Side-chain swaps in a nanobody designed against acylphosphatase

The site on Acinetobacter lanii acylphosphatase mixes leucine, isoleucine and proline with histidines and charged residues, spread over helix, strand and loop. A binder must cover the nonpolar side chains without burying polar groups that lack a partner. All structures here are modelled, so read every effect on binding as a prediction rather than a measurement.

Target sequence: MPNRTMKLRIEGRVQGVGFRHWMLKQASKLSLKGYVKNIADGGVEAVISGEDHAIHEMLKKCLIGPLRAKVKNLNPVELRAHNVVFADFQILR

Starting nanobody sequence: QVQLQESGGGLVQPGGSLRLSCAASGRIYRILGDSWFRQAPGKEREFVATAMEKLGLKFYADSVQGRFTVSRDNAKNTVYLQMNSLKPEDTAVYYCAISVLGYGGNSEEYWGQGTQVTVSS

Here is the predicted structure of the unmutated complex.
């Protein structure tokens, strides 16, 4: 089963708006693994791993974000090295 | 209010090629993704391909990876699906779907009516 892994840098008003909890719920519905965390510059970093269709759906959702968010930019990078396996989707510090 | 019309379907032999087009009746703004789905008789609709042009990403179902290519021509407001090395199992009605960011902050989808692709000797 081919999984694809994407690392996302999400910029805008994305901290303090429930983004990480919202993304956890979306990932659960889409059966995506990985993590989401706040980063020091005010953005959000995430990794999502799963089937292409699920990754596509999550990317659409992240361009919008939860109701209180204002997503200015989303910078995806595909991770091709097979050196990280996720058992679930987690909020990280 | 935008309507999508697919074209380019037809009957083709195994190993052949077809190019599907999806033309919009008006300009579409705030596009989140341009997708193709297909549905064979007696089966559920399945994902085929998506282009997220703003992000520079394309996604494909495993069954079509390496054989199909999705693209968009913004000047013509048209989405394409180039289908090469066609197999009998690609036989289906193909649907175009375009997701946009709605004014209420939610995604909205436009769907075409479908075009038949039949791969048979």
């Amino acid at each position: 089963m081919p999984n694809r892994t994407m690392k996302l840098r999400i910029e805008g008003r994305v901290q303090g708006v429930g983004f990480r909890h919202w993304m956890l719920k979306q990932a659960s519905k889409l059966s995506l693994k990985g993590y989401v965390k706040n980063i020091a510059d005010g953005g959000v970093e995430a990794v999502i791993s799963g089937e292409d269709h699920a990754i596509h759906e999550m990317l659409k959702k992240c361009l919008i974000g939860p109701l209180r968010a204002k997503v200015k930019n989303l910078n995806p990078v595909e991770l091709r090295a097979h050196n990280v396996v996720f058992a679930d989707f987690q909020i990280l510090r | 209010q935008v309507q999508l019309q697919e074209s380019g379907g037809g009957l083709v032999q195994p190993g052949g090629s077809l190019r599907l087009s999806c033309a919009a009746s008006g300009r579409i703004y705030r596009i989140l993704g341009d997708s193709w789905f297909r549905q064979a008789p007696g089966k559920e609709r399945e994902f085929v391909a998506t282009a997220m042009e703003k992000l520079g990403l394309k996604f494909y179902a495993d069954s079509v990876q390496g054989r199909f290519t999705v693209s968009r021509d913004n000047a013509k407001n048209t989405v394409y699906l180039q289908m090469n090395s066609l197999k009998p199992e690609d036989t289906a009605v193909y649907y175009c779907a375009i997701s946009v960011l709605g004014y209420g902050g939610n995604s909205e989808e436009y769907w075409g009516q479908g075009t038949q692709v039949t791969v048979s000797s």

Numbering runs sequentially along each chain. At the start, the binder's CDR2 lies across a target helix and the adjoining strands, while L32 in CDR1 and L101 in CDR3 meet target I64 at the helix end. Each mutant is made from, and compared with, the best design so far. All swaps are in the binder.

1. The F59Y swap seems to hurt predicted binding. Binder F59, in CDR2, rests against target R4, D52, I55, H56 and L59, and the mutant cannot be placed on the target with confidence. Tyrosine adds only a hydroxyl, which may find neither room nor a partner in this well-surrounded spot. F59 stays.

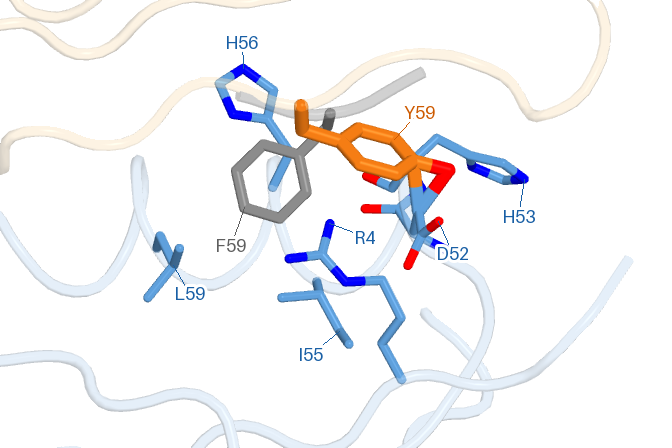
F59Y beside target R4, D52, I55, H56 and L59, with the old side chain gray, the new one orange and target residues blue, as in all close-ups. Throughout, dashed lines are the polar contacts of just the one model drawn; the text follows the consensus of the predictions, so the two can differ.

2. Introducing L55Y and L57F together lowers predicted affinity. In CDR2, L55 covers target L59, L63, L74 and P76, and L57 meets target M6 and P76. With both swaps, no reliable binding pose emerges. Two neighbouring rings may crowd this nonpolar patch, but the mutant cannot show which is responsible. Neither is kept.

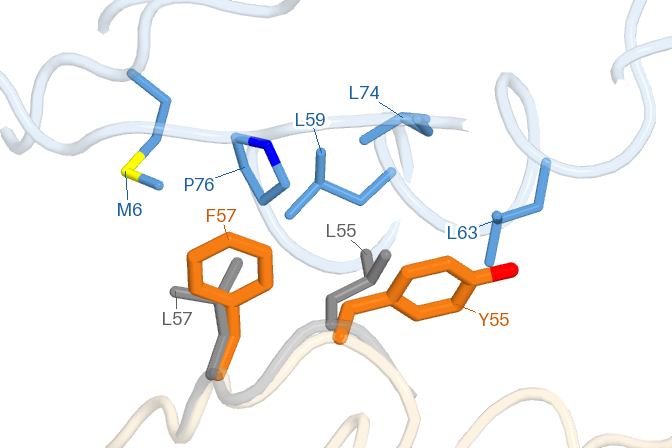
L55Y and L57F, overlaid on the earlier design's pose, with target M6, L59, L63, L74 and P76.

3. The predicted effect of K54R with G105N is an improvement. K54 in CDR2 has no steady partner, whereas R54 hydrogen-bonds to the backbone of target K72. G105 in CDR3 only grazes target I64, whereas N105 packs against it and hydrogen-bonds to the backbone of target P66 and A69. Arginine and asparagine both offer donors suited to exposed backbone carbonyls, and either or both could explain the gain. The two swaps are carried forward.

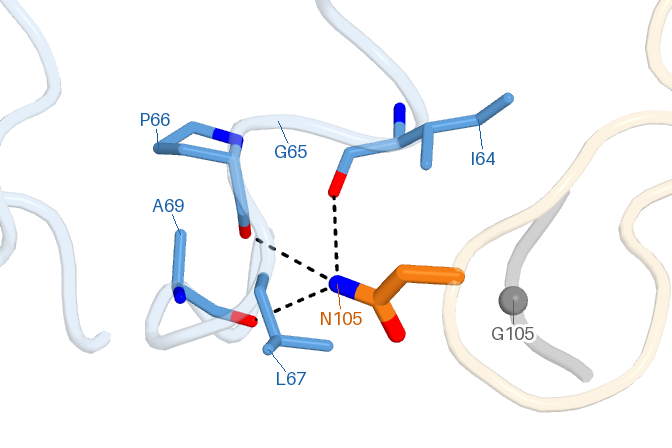
G105N with target I64, G65, P66, L67 and A69.

4. With the best design so far as the baseline, L32H sharply lowers predicted affinity. Binder L32 sits against target K60, L63 and I64, a largely aliphatic surface, and the mutant's placement is uncertain. A flat, polar imidazole is probably a poor substitute for leucine there. L32 stays.

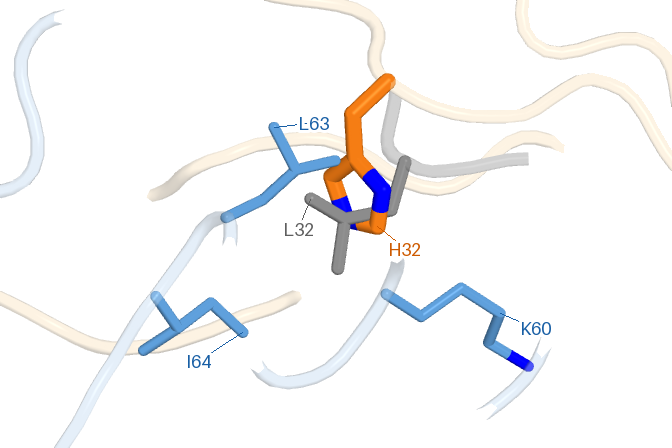
L32H with target K60, L63 and I64.

5. For S35K, the model expects binding to fall steeply. Binder S35, in CDR1, makes only glancing contact with target H56, and the lysine mutant has no dependable pose. A long, charged side chain may not fit where serine does. The swap is dropped.

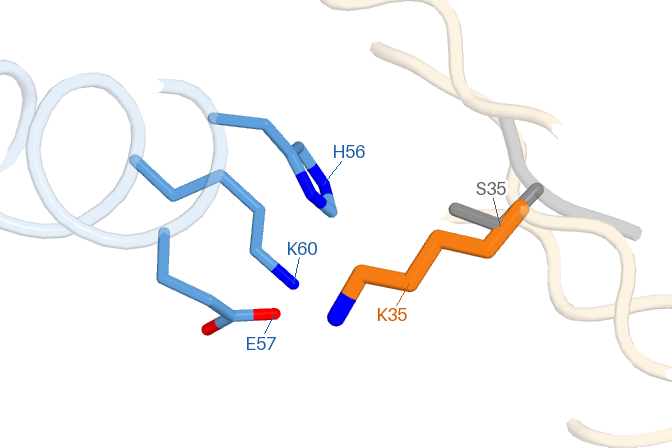
S35K, overlaid on the earlier design's pose, with target H56, E57 and K60.

6. The L55V swap seems to make little difference to predicted binding. The shorter valine keeps target L74 and P76 but no longer reaches target L59 or L63. Elsewhere, binder F47 leaves target H53, binder F59 leaves target R4, and binder S99 loses its hydrogen bond to target K60. The contacts do not explain why these losses cost so little. L55 is retained.

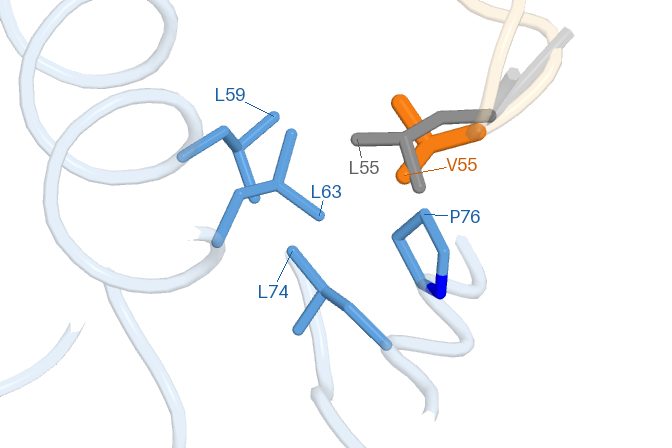
L55V with target L59, L63, L74 and P76.

7. Introducing M52N and N105I greatly lowers predicted affinity. Binder M52, in CDR2, lies along target H56, L59 and K60, while N105 bonds to the backbone of target P66 and A69. The mutant cannot be positioned reliably. One swap replaces a flexible nonpolar chain with a short amide and the other removes side-chain hydrogen bonding, so either could be costly. Both are discarded.

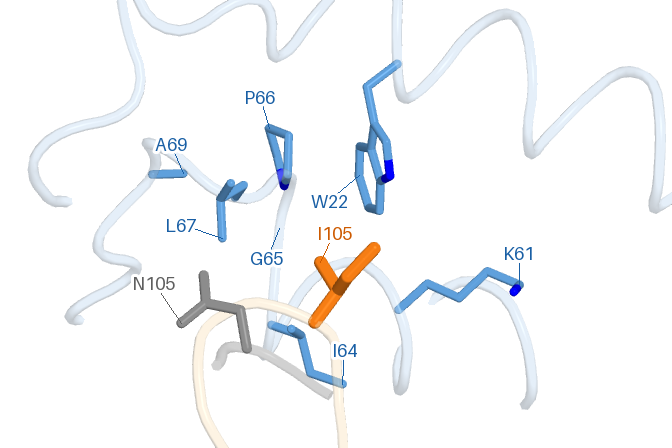
N105I, overlaid on the earlier design's pose, with target I64, G65, P66, L67 and A69 among the residues drawn.

8. The predicted effect of L32Q is a large reduction in binding. Leucine's packing on target K60, L63 and I64 gives way to an uncertain pose. Glutamine is flexible and close to leucine in size, so this result, alongside L32H, suggests that polarity is unwelcome here. L32 stays.

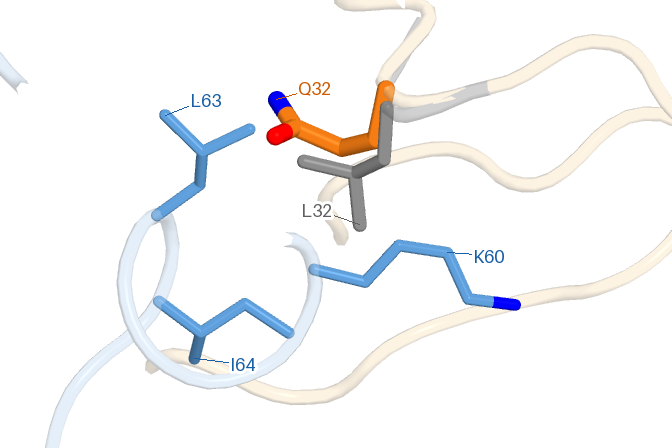
L32Q with target K60, L63 and I64.

9. Relative to the best design so far, G104N keeps predicted affinity near baseline. G104 in CDR3 just brushes target L67, and N104 finds no lasting partner. Binder F47 gains contact with target H56, while binder N105 stops packing on target I64. The new amide appears to have nothing to work with, and it is not kept.

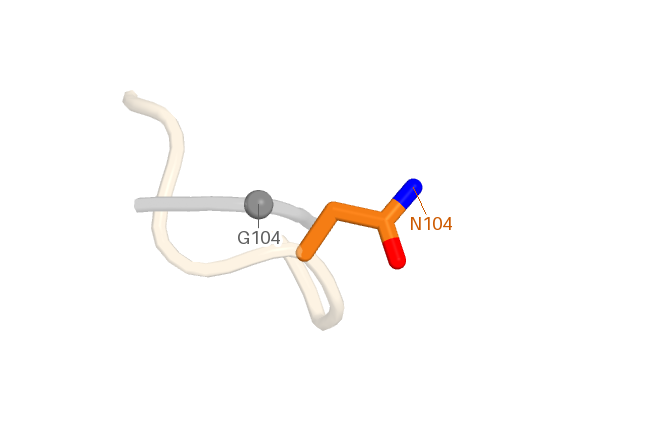
G104N, with no target residue near enough to be drawn.

10. For F59W with S107Q, the model expects binding to fall. F59 is nested among target R4, D52, I55, H56 and L59, whereas S107 in CDR3 only skims target I64. The mutant yields no trustworthy pose. The larger indole may overfill the space around position 59, though the glutamine could also contribute. Neither swap is kept.

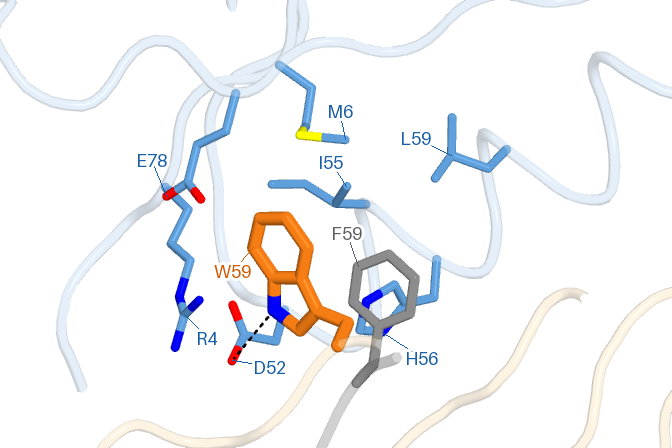
F59W with target R4, M6, D52, I55, H56, L59 and E78.

11. The S35D swap seems to hurt predicted binding. Serine's light touch on target H56 is replaced by an unresolved pose. Since both a positive and a negative side chain are disfavoured, the sign of the charge is unlikely to be the whole cause. Added bulk or the cost of burying any charge would fit both. S35 stays.

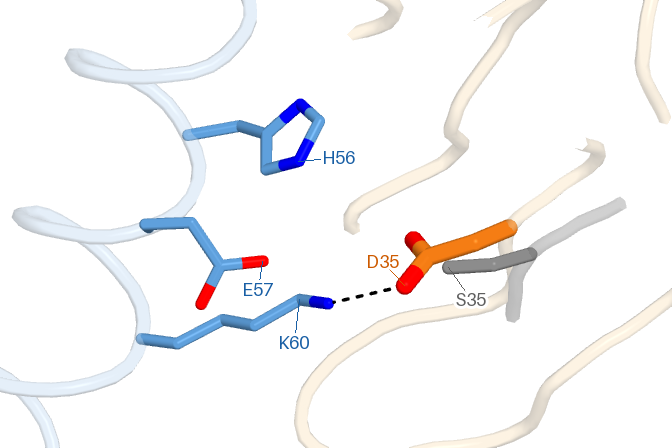
S35D with target H56, E57 and K60.

12. Introducing L32F and S35T markedly lowers predicted affinity. These CDR1 positions face the same target helix, L32 at K60, L63 and I64 and S35 at H56, and the mutant has no settled placement. Phenylalanine keeps the nonpolar character and threonine keeps the hydroxyl, but both are larger. Crowding is a plausible cause, although it cannot be assigned to either swap. Both are dropped.

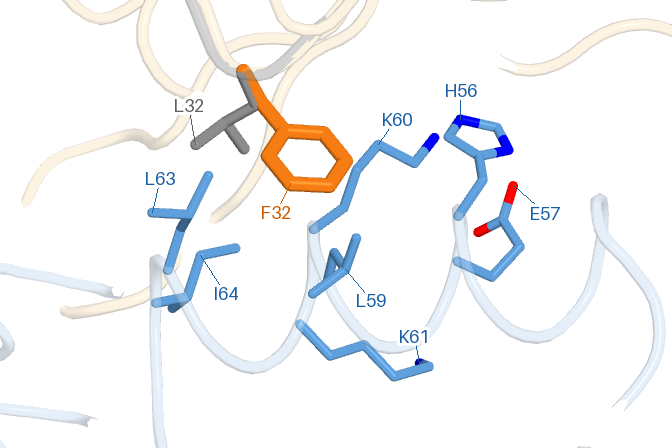
L32F, overlaid on the earlier design's pose, with target H56, K60, L63 and I64 among the residues drawn.

13. The predicted effect of S35N with F59S is a large reduction in binding. The mutant enlarges the side chain beside target H56 and removes the ring that spans target R4, D52, I55, H56 and L59. Its pose is unreliable. Losing that much packing could well be damaging, but the asparagine's share is unknown. Neither is carried forward.

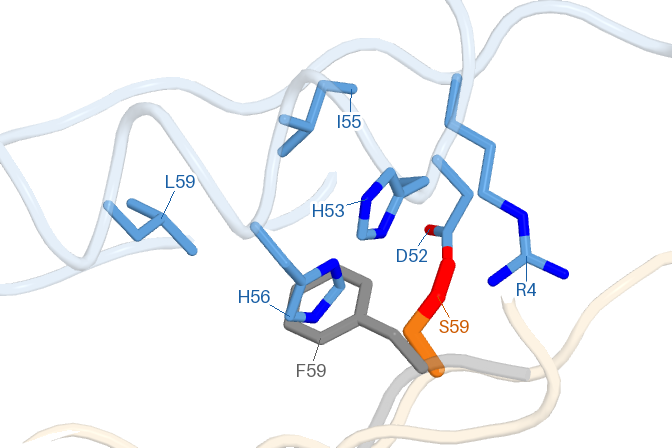
F59S with target R4, D52, H53, I55, H56 and L59.

14. Against the best design so far, S35H lowers predicted affinity. Histidine puts a ring where serine only just reaches target H56, and the complex cannot be modelled with confidence. Every replacement tried here, alone or paired, is larger than serine, which suggests limited room. S35 stays.

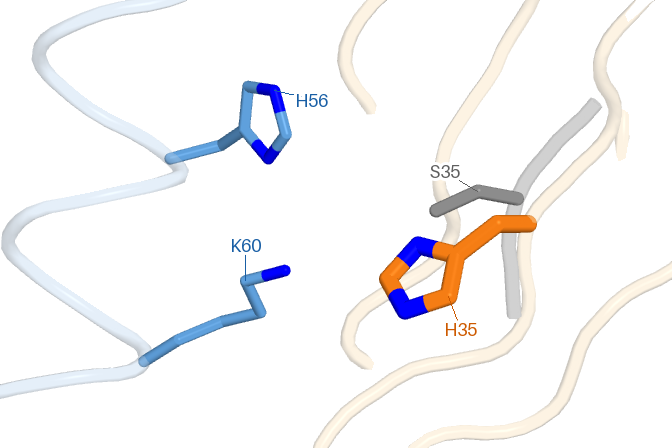
S35H with target H56 and K60.

15. For L57F, the model expects binding to rise. F57 keeps leucine's contacts with target M6 and P76 and extends to target L59, so the broader ring probably covers this nonpolar patch more fully. Binder M52 gains target L63, binder F47 gains target H56, and the backbone of binder Y60 hydrogen-bonds to target R4. Binder L55, meanwhile, loses target L59 and P76. The result points to L55Y, or the pairing of rings, as the trouble in mutant 2, although the background has since changed. F57 is carried forward.

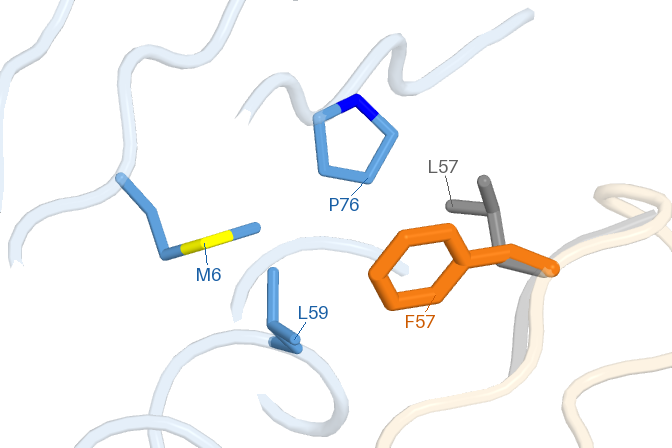
L57F with target M6, L59 and P76, the earlier binder overlaid on the new pose.

16. The S107Y swap seems to hurt predicted binding severely. S107 has only marginal contact with target I64, and the tyrosine mutant lacks a credible pose. A bulky ring may collide with the helix or disturb CDR3, so a lightly contacting position need not have space to spare. S107 stays.

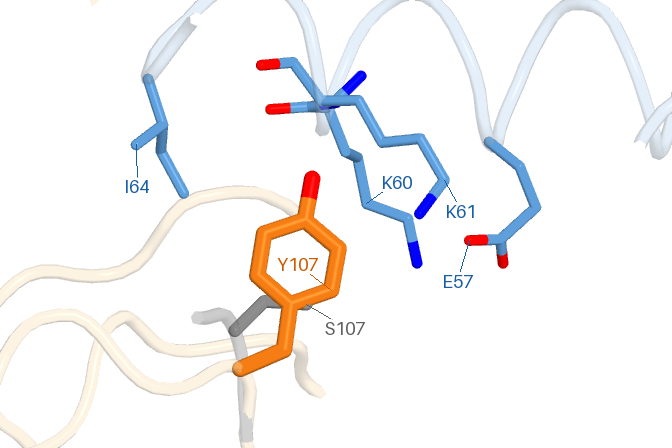
S107Y with target E57, K60, K61 and I64.

17. Introducing L55I greatly raises predicted affinity. With F57 alongside, L55 touches only target L63 and L74, while I55 keeps both and recovers target P76. Binder S35 and T50 gain hydrogen bonds to target H56, and binder R54 gains one to the backbone of target V71, although binder M52 loses target L63. Isoleucine has leucine's volume but branches nearer the backbone, which may seat CDR2 better. Branching alone is unlikely to suffice, since the smaller valine was neutral in the earlier background. I55 is kept.

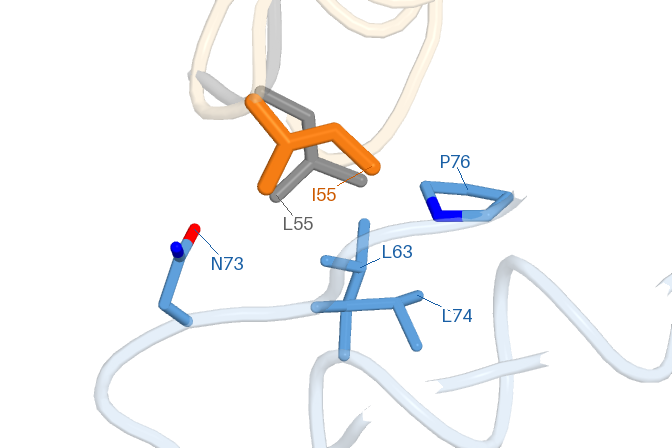
L55I with target L63, N73, L74 and P76.

The best design overall is mutant 17, which carries K54R, L55I, L57F and G105N. Its interface is modelled with confidence, and its predicted binding is far better than that of the starting nanobody.

Final nanobody sequence: QVQLQESGGGLVQPGGSLRLSCAASGRIYRILGDSWFRQAPGKEREFVATAMERIGFKFYADSVQGRFTVSRDNAKNTVYLQMNSLKPEDTAVYYCAISVLGYGNNSEEYWGQGTQVTVSS

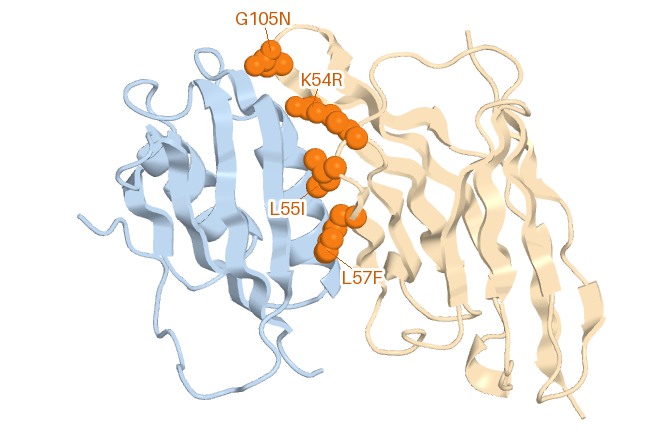
The final complex, with the target pale blue, the binder pale orange and the side chains that differ from the start as orange spheres.

The predictions favor a binder with closely fitted nonpolar side chains along the target's helix and adjoining strands. The preferred set is leucine at binder position 32 against target L63 and I64, isoleucine at 55 against target L63, L74 and P76, phenylalanine at 57 against target M6, L59 and P76, and phenylalanine at 59 against target R4, M6, D52, I55 and H56. Binder M52 adds packing on target L59 and K60, though it was never swapped alone.

Polar groups complete the modelled interface. The small hydroxyl side chains of binder S35 and T50 bond to target H56, which binder F37 and F47 also pack against, and binder S99 and E109 engage target K60. Arginine at 54 and asparagine at 105 are favored as a pair. In the final model, the former bonds to the backbone of target L63 and V71, and the latter packs on target I64 and L67.

The predictions argue against polar side chains at binder position 32, charged or bulky ones at 35, and tyrosine at 59 or 107. Tyrosine at 55, asparagine at 52, isoleucine at 105 and several other swaps are suspect only as members of pairs. The favored changes are modest adjustments of shape within the nonpolar patch, with hydrogen-bond donors at its edges.